# Reshaping an antibody interface against a PrtN family protein

The starting design was an antibody Fv modelled against a pyocin activator PrtN family protein from Pseudomonas oryzihabitans.

Target sequence: MNTLDQLRRAFDTPTPTITQVREKFFPNLQTDKYLLRLIRAGKVQLKADKLWDSPKSPYVVHLTDLAAFLDARAGQHQAPTAAAPDAAA

Starting design: VH: QVQLVQSGGGVVQPRRSLRLSCAASGFTFSDYSMHWVRQAPGKGLEWVAVIWAEFNLRYYADSVKGRFTVSRDNSKNTLYLQMNSLRAEDTSVYYCARGKGDALTKIAANFALETWGQGTLVTVSS VL: QPVLTQPPSASGSPGQRVTISCSGSSSDAGGIRVNWYQQLPGTAPKLLIYSNNKRPSGVPDRFSGSKSGTSASLAISGLQSEDEAVYYCAAPDPSDIFTGVFGGGTKLTVL

Binder residues are labelled HC (heavy chain) or LC (light chain), and unlabelled residues belong to the target. Numbering runs sequentially along each chain.

In CDR-H2, HC Trp52 and HC Phe55 lay against a helical surface that included Leu7, Phe25 and Leu70. CDR-H3 followed Lys24 to Asn28, CDR-L1 formed backbone hydrogen bonds with the loop residues Asn28 and Gln30, and CDR-L3 covered Phe26, Val44 and Phe69. All structures and binding effects described here were computed, and none was measured in an experiment.

## Design 1

Changing LC aspartate 96 to serine and LC phenylalanine 98 to lysine made the modelled interaction far weaker. LC Asp96 had only grazed Arg73, whereas LC Phe98 had rested against Phe26 and Phe69. Placing a charge beside those rings was a plausible cause, although the variant could not be positioned reliably. The starting sequence remained the working design.

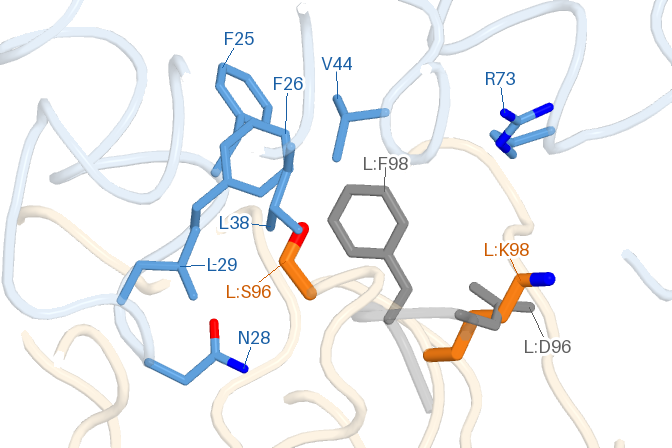
LC Asp96 to serine and LC Phe98 to lysine near Phe26 and Arg73, with old side chains gray, new ones orange and target residues blue. Throughout, dashed lines are the polar contacts of just the one model drawn; the text counts only contacts that most of the models share.

## Design 2

With HC phenylalanine 111 changed to tyrosine, the design ranked higher. This CDR-H3 residue actually lost its backbone hydrogen bond and most of its contact with Asn28, so its own contacts did not explain the gain. The benefit may have arisen elsewhere, as HC Glu54 formed a salt bridge with Lys24. The substitution was kept.

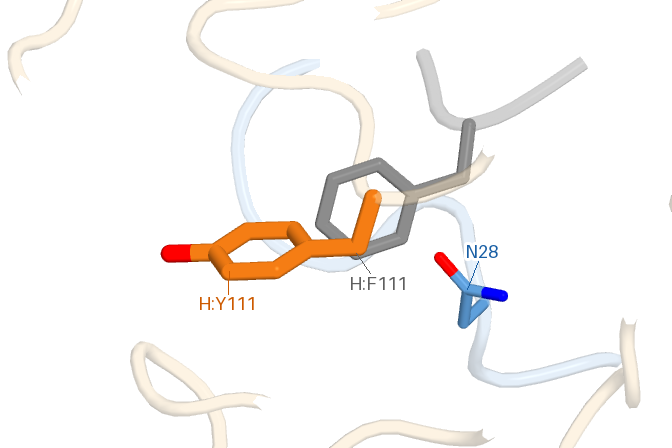
HC Phe111 to tyrosine beside Asn28.

## Design 3

The pairing of HC isoleucine 107 to arginine with LC glycine 31 to tyrosine scored below the working design. LC Tyr31 kept the backbone bond to Gln30 and added packing against Tyr34 and Arg37. However, HC Arg107 found no stable partner where isoleucine had touched Pro27, and the shifted pose lost backbone bonds from CDR-H3 to Lys24. Those losses may have outweighed the new packing, and both substitutions were dropped.

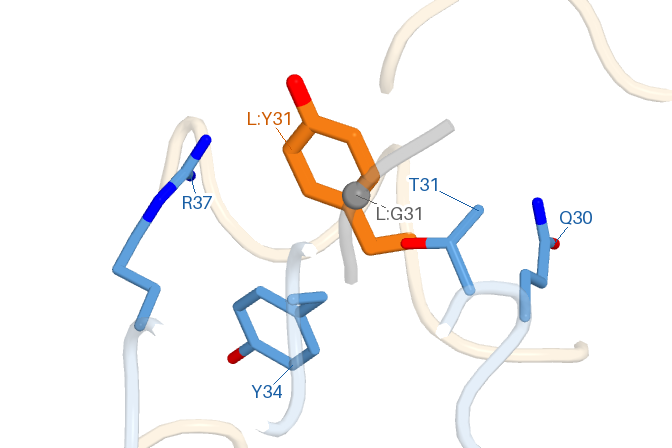
LC Gly31 to tyrosine with Gln30, Tyr34 and Arg37.

## Design 4

Changing HC tyrosine 59 to glutamate and LC glycine 31 to histidine strengthened the modelled interaction. HC Tyr59 had lain against Arg73 and Ala74 and bonded to the Leu70 backbone. Glutamate instead paired its negative charge with Arg73 and hydrogen-bonded to His77. LC His31 retained the Gln30 backbone bond while reaching Tyr34 and bonding to Arg37. Either substitution, or the accompanying shift in pose, could have contributed. Both entered the working design.

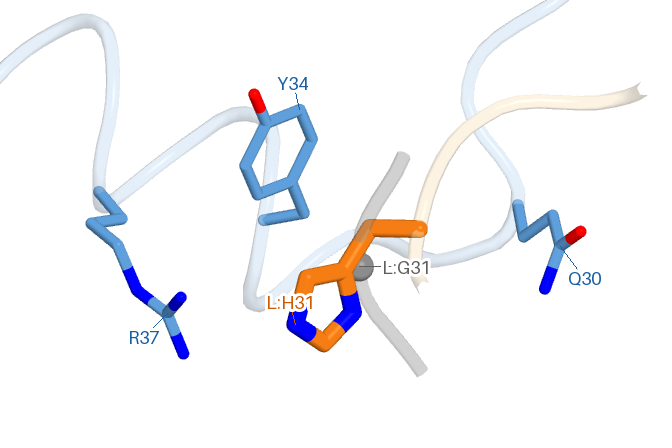
LC Gly31 to histidine with Gln30, Tyr34 and Arg37.

## Design 5

The substitution of LC isoleucine 32 to phenylalanine left the ranking essentially unchanged. The larger ring kept Tyr34 and also reached Leu29, while HC Glu59 lost its packing against Arg73, perhaps offsetting the gain. It was not adopted.

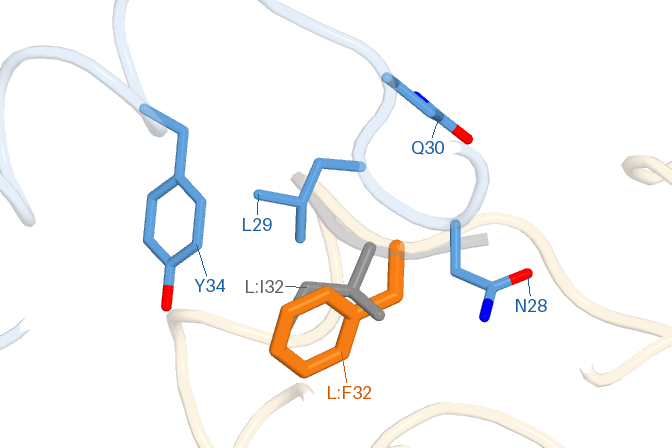
LC Ile32 to phenylalanine near Leu29 and Tyr34.

## Design 6

Returning HC glutamate 59 to tyrosine while changing HC isoleucine 107 to leucine was expected to hurt binding greatly. Tyrosine recovered its earlier contacts but gave up the Arg73 salt bridge and His77 hydrogen bond, and the pose moved. HC Leu107 only brushed Lys24, where isoleucine had met both Lys24 and Phe25. The lost charge pair was a likely contributor, though its effect was not isolated. Neither change was kept.

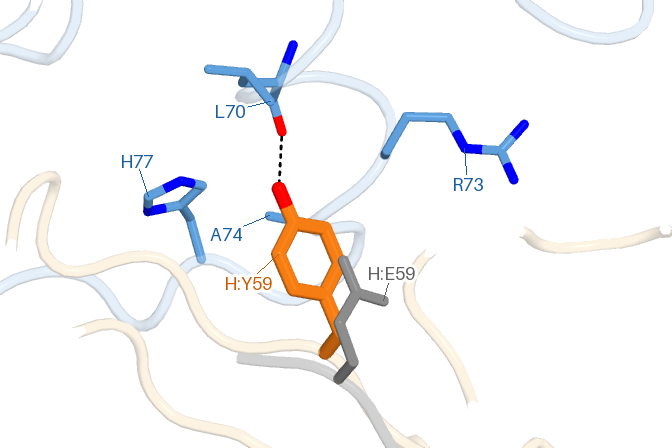
HC Glu59 to tyrosine with Leu70, Arg73 and His77.

## Design 7

Trimming HC isoleucine 107 to alanine gave a design that scored level with the working design. Packing against Lys24 and Phe25 disappeared at no evident cost, suggesting that it was dispensable and that HC position 59 had mattered more in design 6. Isoleucine was retained.

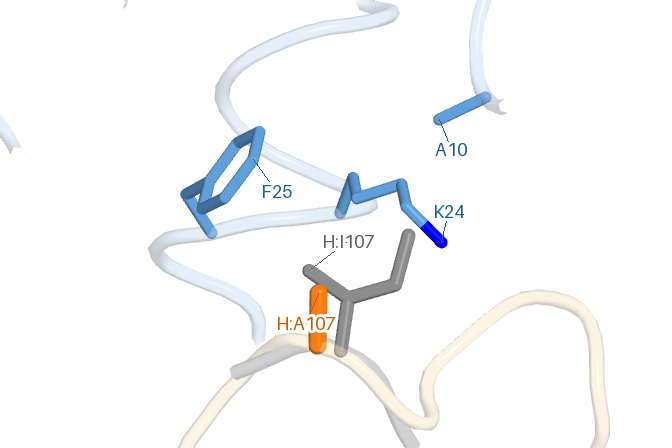
HC Ile107 to alanine near Lys24 and Phe25.

## Design 8

Changing LC proline 92 to glycine made little difference in silico. Proline had rested against Asn28 and glycine scarcely reached it, so this CDR-L3 contact appeared to contribute little. The working design stayed as it was.

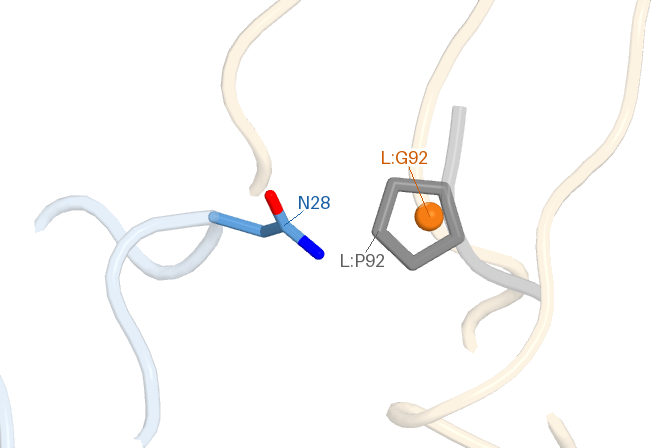
LC Pro92 to glycine beside Asn28.

## Design 9

Together, HC phenylalanine 55 to tryptophan, HC alanine 109 to glycine and LC phenylalanine 98 to glycine ranked far lower. HC Trp55 preserved the old contacts except Thr3, and HC position 109 had little contact before or after. LC Gly98, however, had no side chain to lay against Phe26 and Phe69. As in design 1, losing that aromatic ring was a likely but unproven cause. All three were discarded.

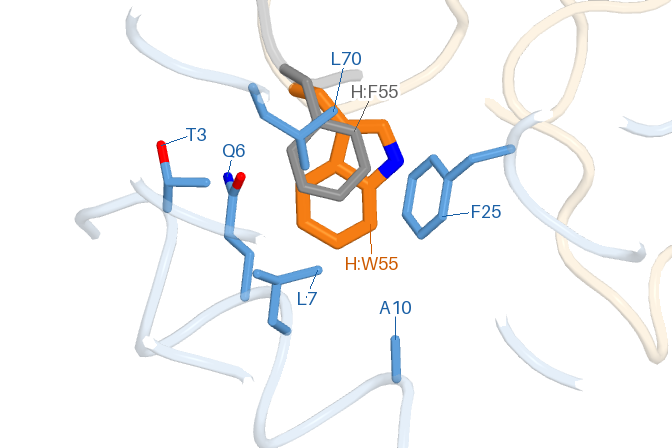
HC Phe55 to tryptophan among Thr3, Gln6, Leu7, Phe25 and Leu70.

## Design 10

A design combining HC phenylalanine 55 to leucine, LC aspartate 28 to tyrosine and LC isoleucine 32 to leucine underperformed badly in silico. HC Leu55 held only Thr3, abandoning Gln6, Leu7, Phe25 and Leu70. LC Tyr28 lost the aspartate's contacts with Tyr34 and its salt bridge to Lys43, while LC Leu32 still touched Tyr34. Either the uncovered hydrophobic patch or the missing polar bonds could explain the fall. None was carried forward.

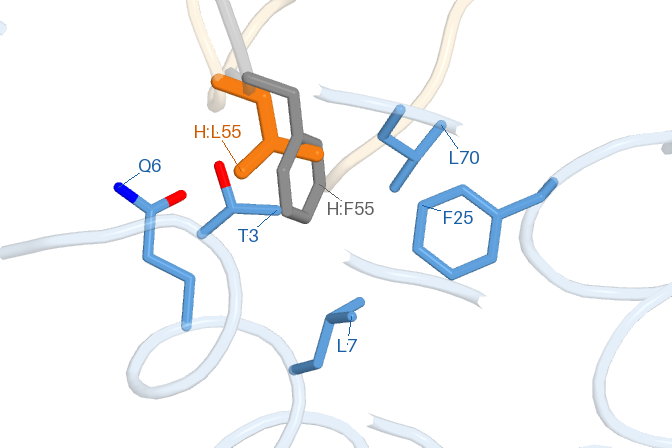
HC Phe55 to leucine with Thr3, Leu7, Phe25 and Leu70.

## Design 11

With LC arginine 33 changed to tyrosine, predicted binding stayed about the same. Tyrosine removed a positive charge near Arg22 and added contact with Leu29, but gave up a hydrogen bond to the Pro27 backbone. These effects may have cancelled, and the working design was unchanged.

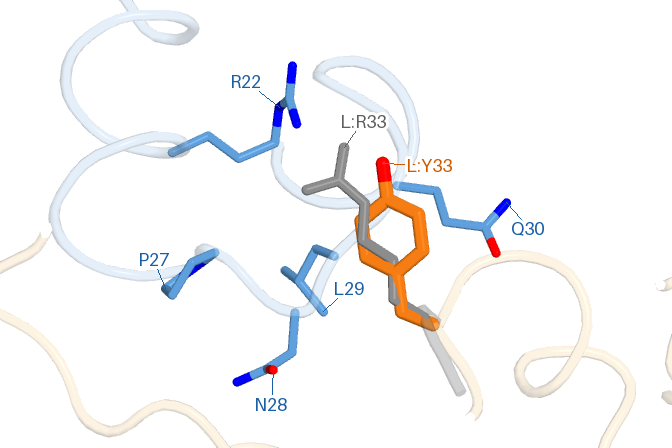
LC Arg33 to tyrosine near Arg22, Pro27 and Leu29.

## Design 12

Combining LC isoleucine 32 to phenylalanine, LC arginine 33 to tyrosine and LC proline 92 to glycine outperformed the working design in silico, although each had been neutral alone. Both new rings met Leu29, LC Phe32 also reached Asn28, and the like charge near Arg22 was gone. LC Gly92 largely released Asn28, while HC Tyr111 settled against Pro27 and Asn28. Removing proline may have let the aromatic residues fit around this target loop. All three were kept.

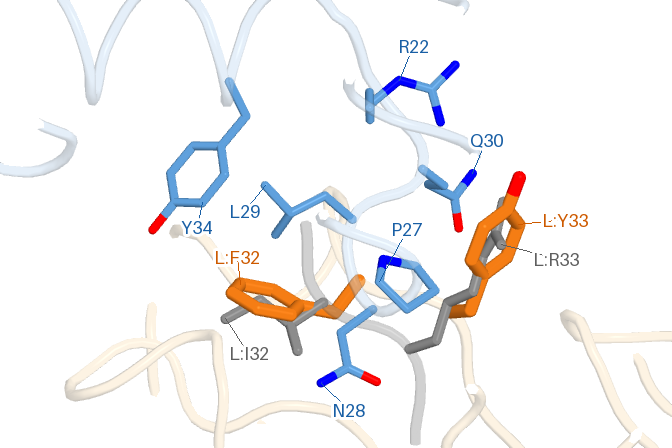
LC Ile32 to phenylalanine and LC Arg33 to tyrosine with Arg22, Asn28, Leu29 and Tyr34.

## Design 13

The modelled interaction weakened on changing HC glutamate 59 to serine, HC isoleucine 107 to tyrosine and LC asparagine 52 to tyrosine. HC Tyr107 exchanged Pro27 for Ala10, Lys24 and Phe25, and LC Tyr52 added packing to the existing Gln30 hydrogen bond. HC Ser59 offered Arg73 only a hydrogen bond in place of a salt bridge, again suggesting that the charge mattered. The set was rejected.

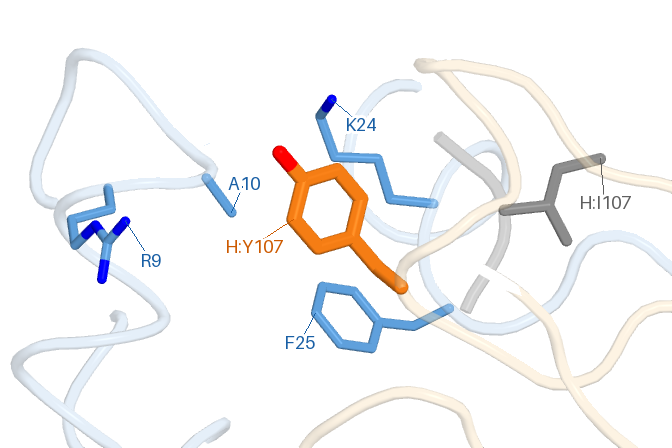
HC Ile107 to tyrosine near Ala10, Lys24 and Phe25, with the old binder overlaid on the new pose.

## Design 14

Changing LC histidine 31 to valine lowered the ranking. Valine kept the Gln30 backbone bond and Tyr34 contact and reached Leu29, but could not replace histidine's hydrogen bond to Thr31. Nearby, LC Asp28 lost its hold on Tyr34. Histidine seemed to support a polar network that hydrophobic packing did not make up for, and it was retained.

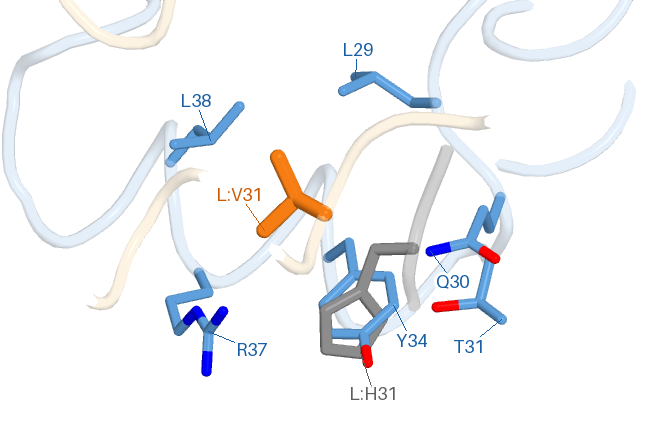
LC His31 to valine with Leu29, Thr31 and Tyr34.

## Design 15

Changing HC alanine 108 to glycine and HC tyrosine 111 to phenylalanine was expected neither to help nor to hurt. HC Gly108 lost packing against Lys24 and Phe25 but kept its backbone bond to Lys24. HC Phe111 traded contact with Pro27 for a backbone bond to Asn28. New bonds from the CDR-H3 backbone to Lys24 may have compensated for the lost packing. Neither substitution was adopted.

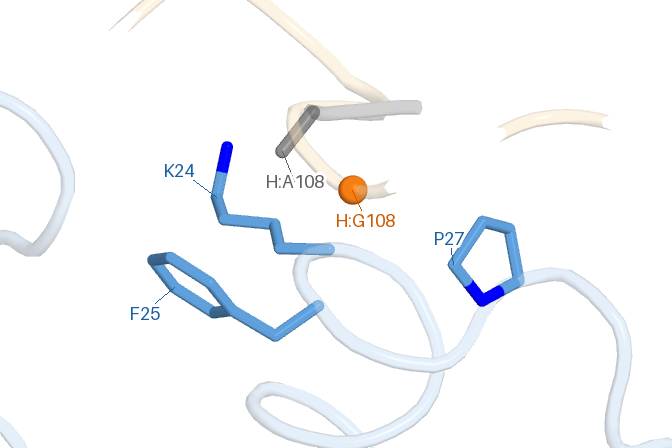
HC Ala108 to glycine near Lys24, Phe25 and Pro27.

## Design 16

The combination of HC lysine 106 to tyrosine, LC histidine 31 to leucine and LC asparagine 52 to histidine scored far below the working design. HC Tyr106 touched Pro27 but lost the backbone bond to Lys24, while LC His52 still bonded to Gln30. LC Leu31 lay against Tyr34, Arg37 and Leu38, yet the Thr31 hydrogen bond vanished and LC Asp28 again released Tyr34. This echoed design 14, though the other substitutions may have deepened the loss. None was kept.

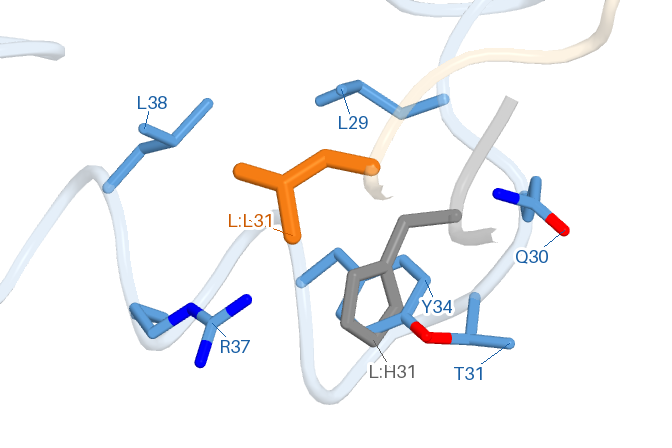
LC His31 to leucine with Thr31, Tyr34, Arg37 and Leu38.

## The final design and what the target favored

Design 12 was the best overall and ranked far above the start. It carried HC Glu59, HC Tyr111, LC His31, LC Phe32, LC Tyr33 and LC Gly92, and its interface was predicted with confidence.

Final sequence: VH: QVQLVQSGGGVVQPRRSLRLSCAASGFTFSDYSMHWVRQAPGKGLEWVAVIWAEFNLREYADSVKGRFTVSRDNSKNTLYLQMNSLRAEDTSVYYCARGKGDALTKIAANYALETWGQGTLVTVSS VL: QPVLTQPPSASGSPGQRVTISCSGSSSDAGHFYVNWYQQLPGTAPKLLIYSNNKRPSGVPDRFSGSKSGTSASLAISGLQSEDEAVYYCAAGDPSDIFTGVFGGGTKLTVL

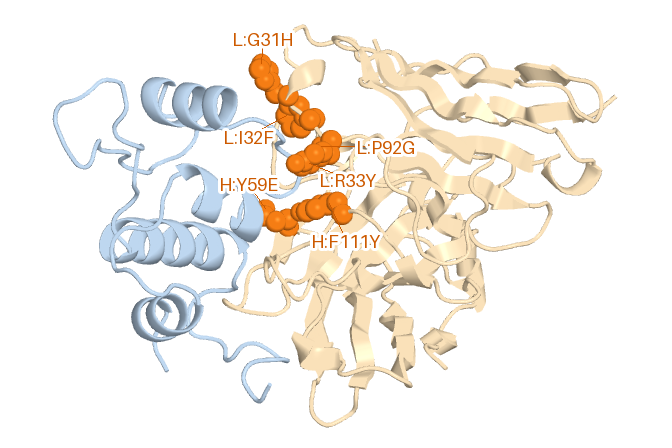
The final complex, with the target pale blue, the binder pale orange and side chains that differ from the start shown as orange spheres.

The predictions favored aromatic cover for two hydrophobic patches, with HC Trp52 and HC Phe55 over Phe25 and Leu70, and LC Phe98 against Phe26 and Phe69. They also favored acidic partners for the target's basic residues, with HC Glu59 facing Arg73 and LC Asp28 facing Arg37. These preferences were inferred from contacts and grouped substitutions.

Along the Asn28 to Thr31 loop, the models preferred backbone pairing supported by a hydrogen-bonding histidine at LC 31. Aromatic rings at LC 32 and LC 33 and glycine at LC 92 helped as a set, though not singly. CDR-H3 appeared more forgiving, tolerating smaller side chains at HC 107 and HC 108.

The changes to avoid, by these predictions, were removing the ring at HC 55 or LC 98, losing the charge at HC 59 or LC 28, and placing an aliphatic residue at LC 31. Designs that gained packing while giving up the Arg73 salt bridge or the Thr31 hydrogen bond consistently ranked lower.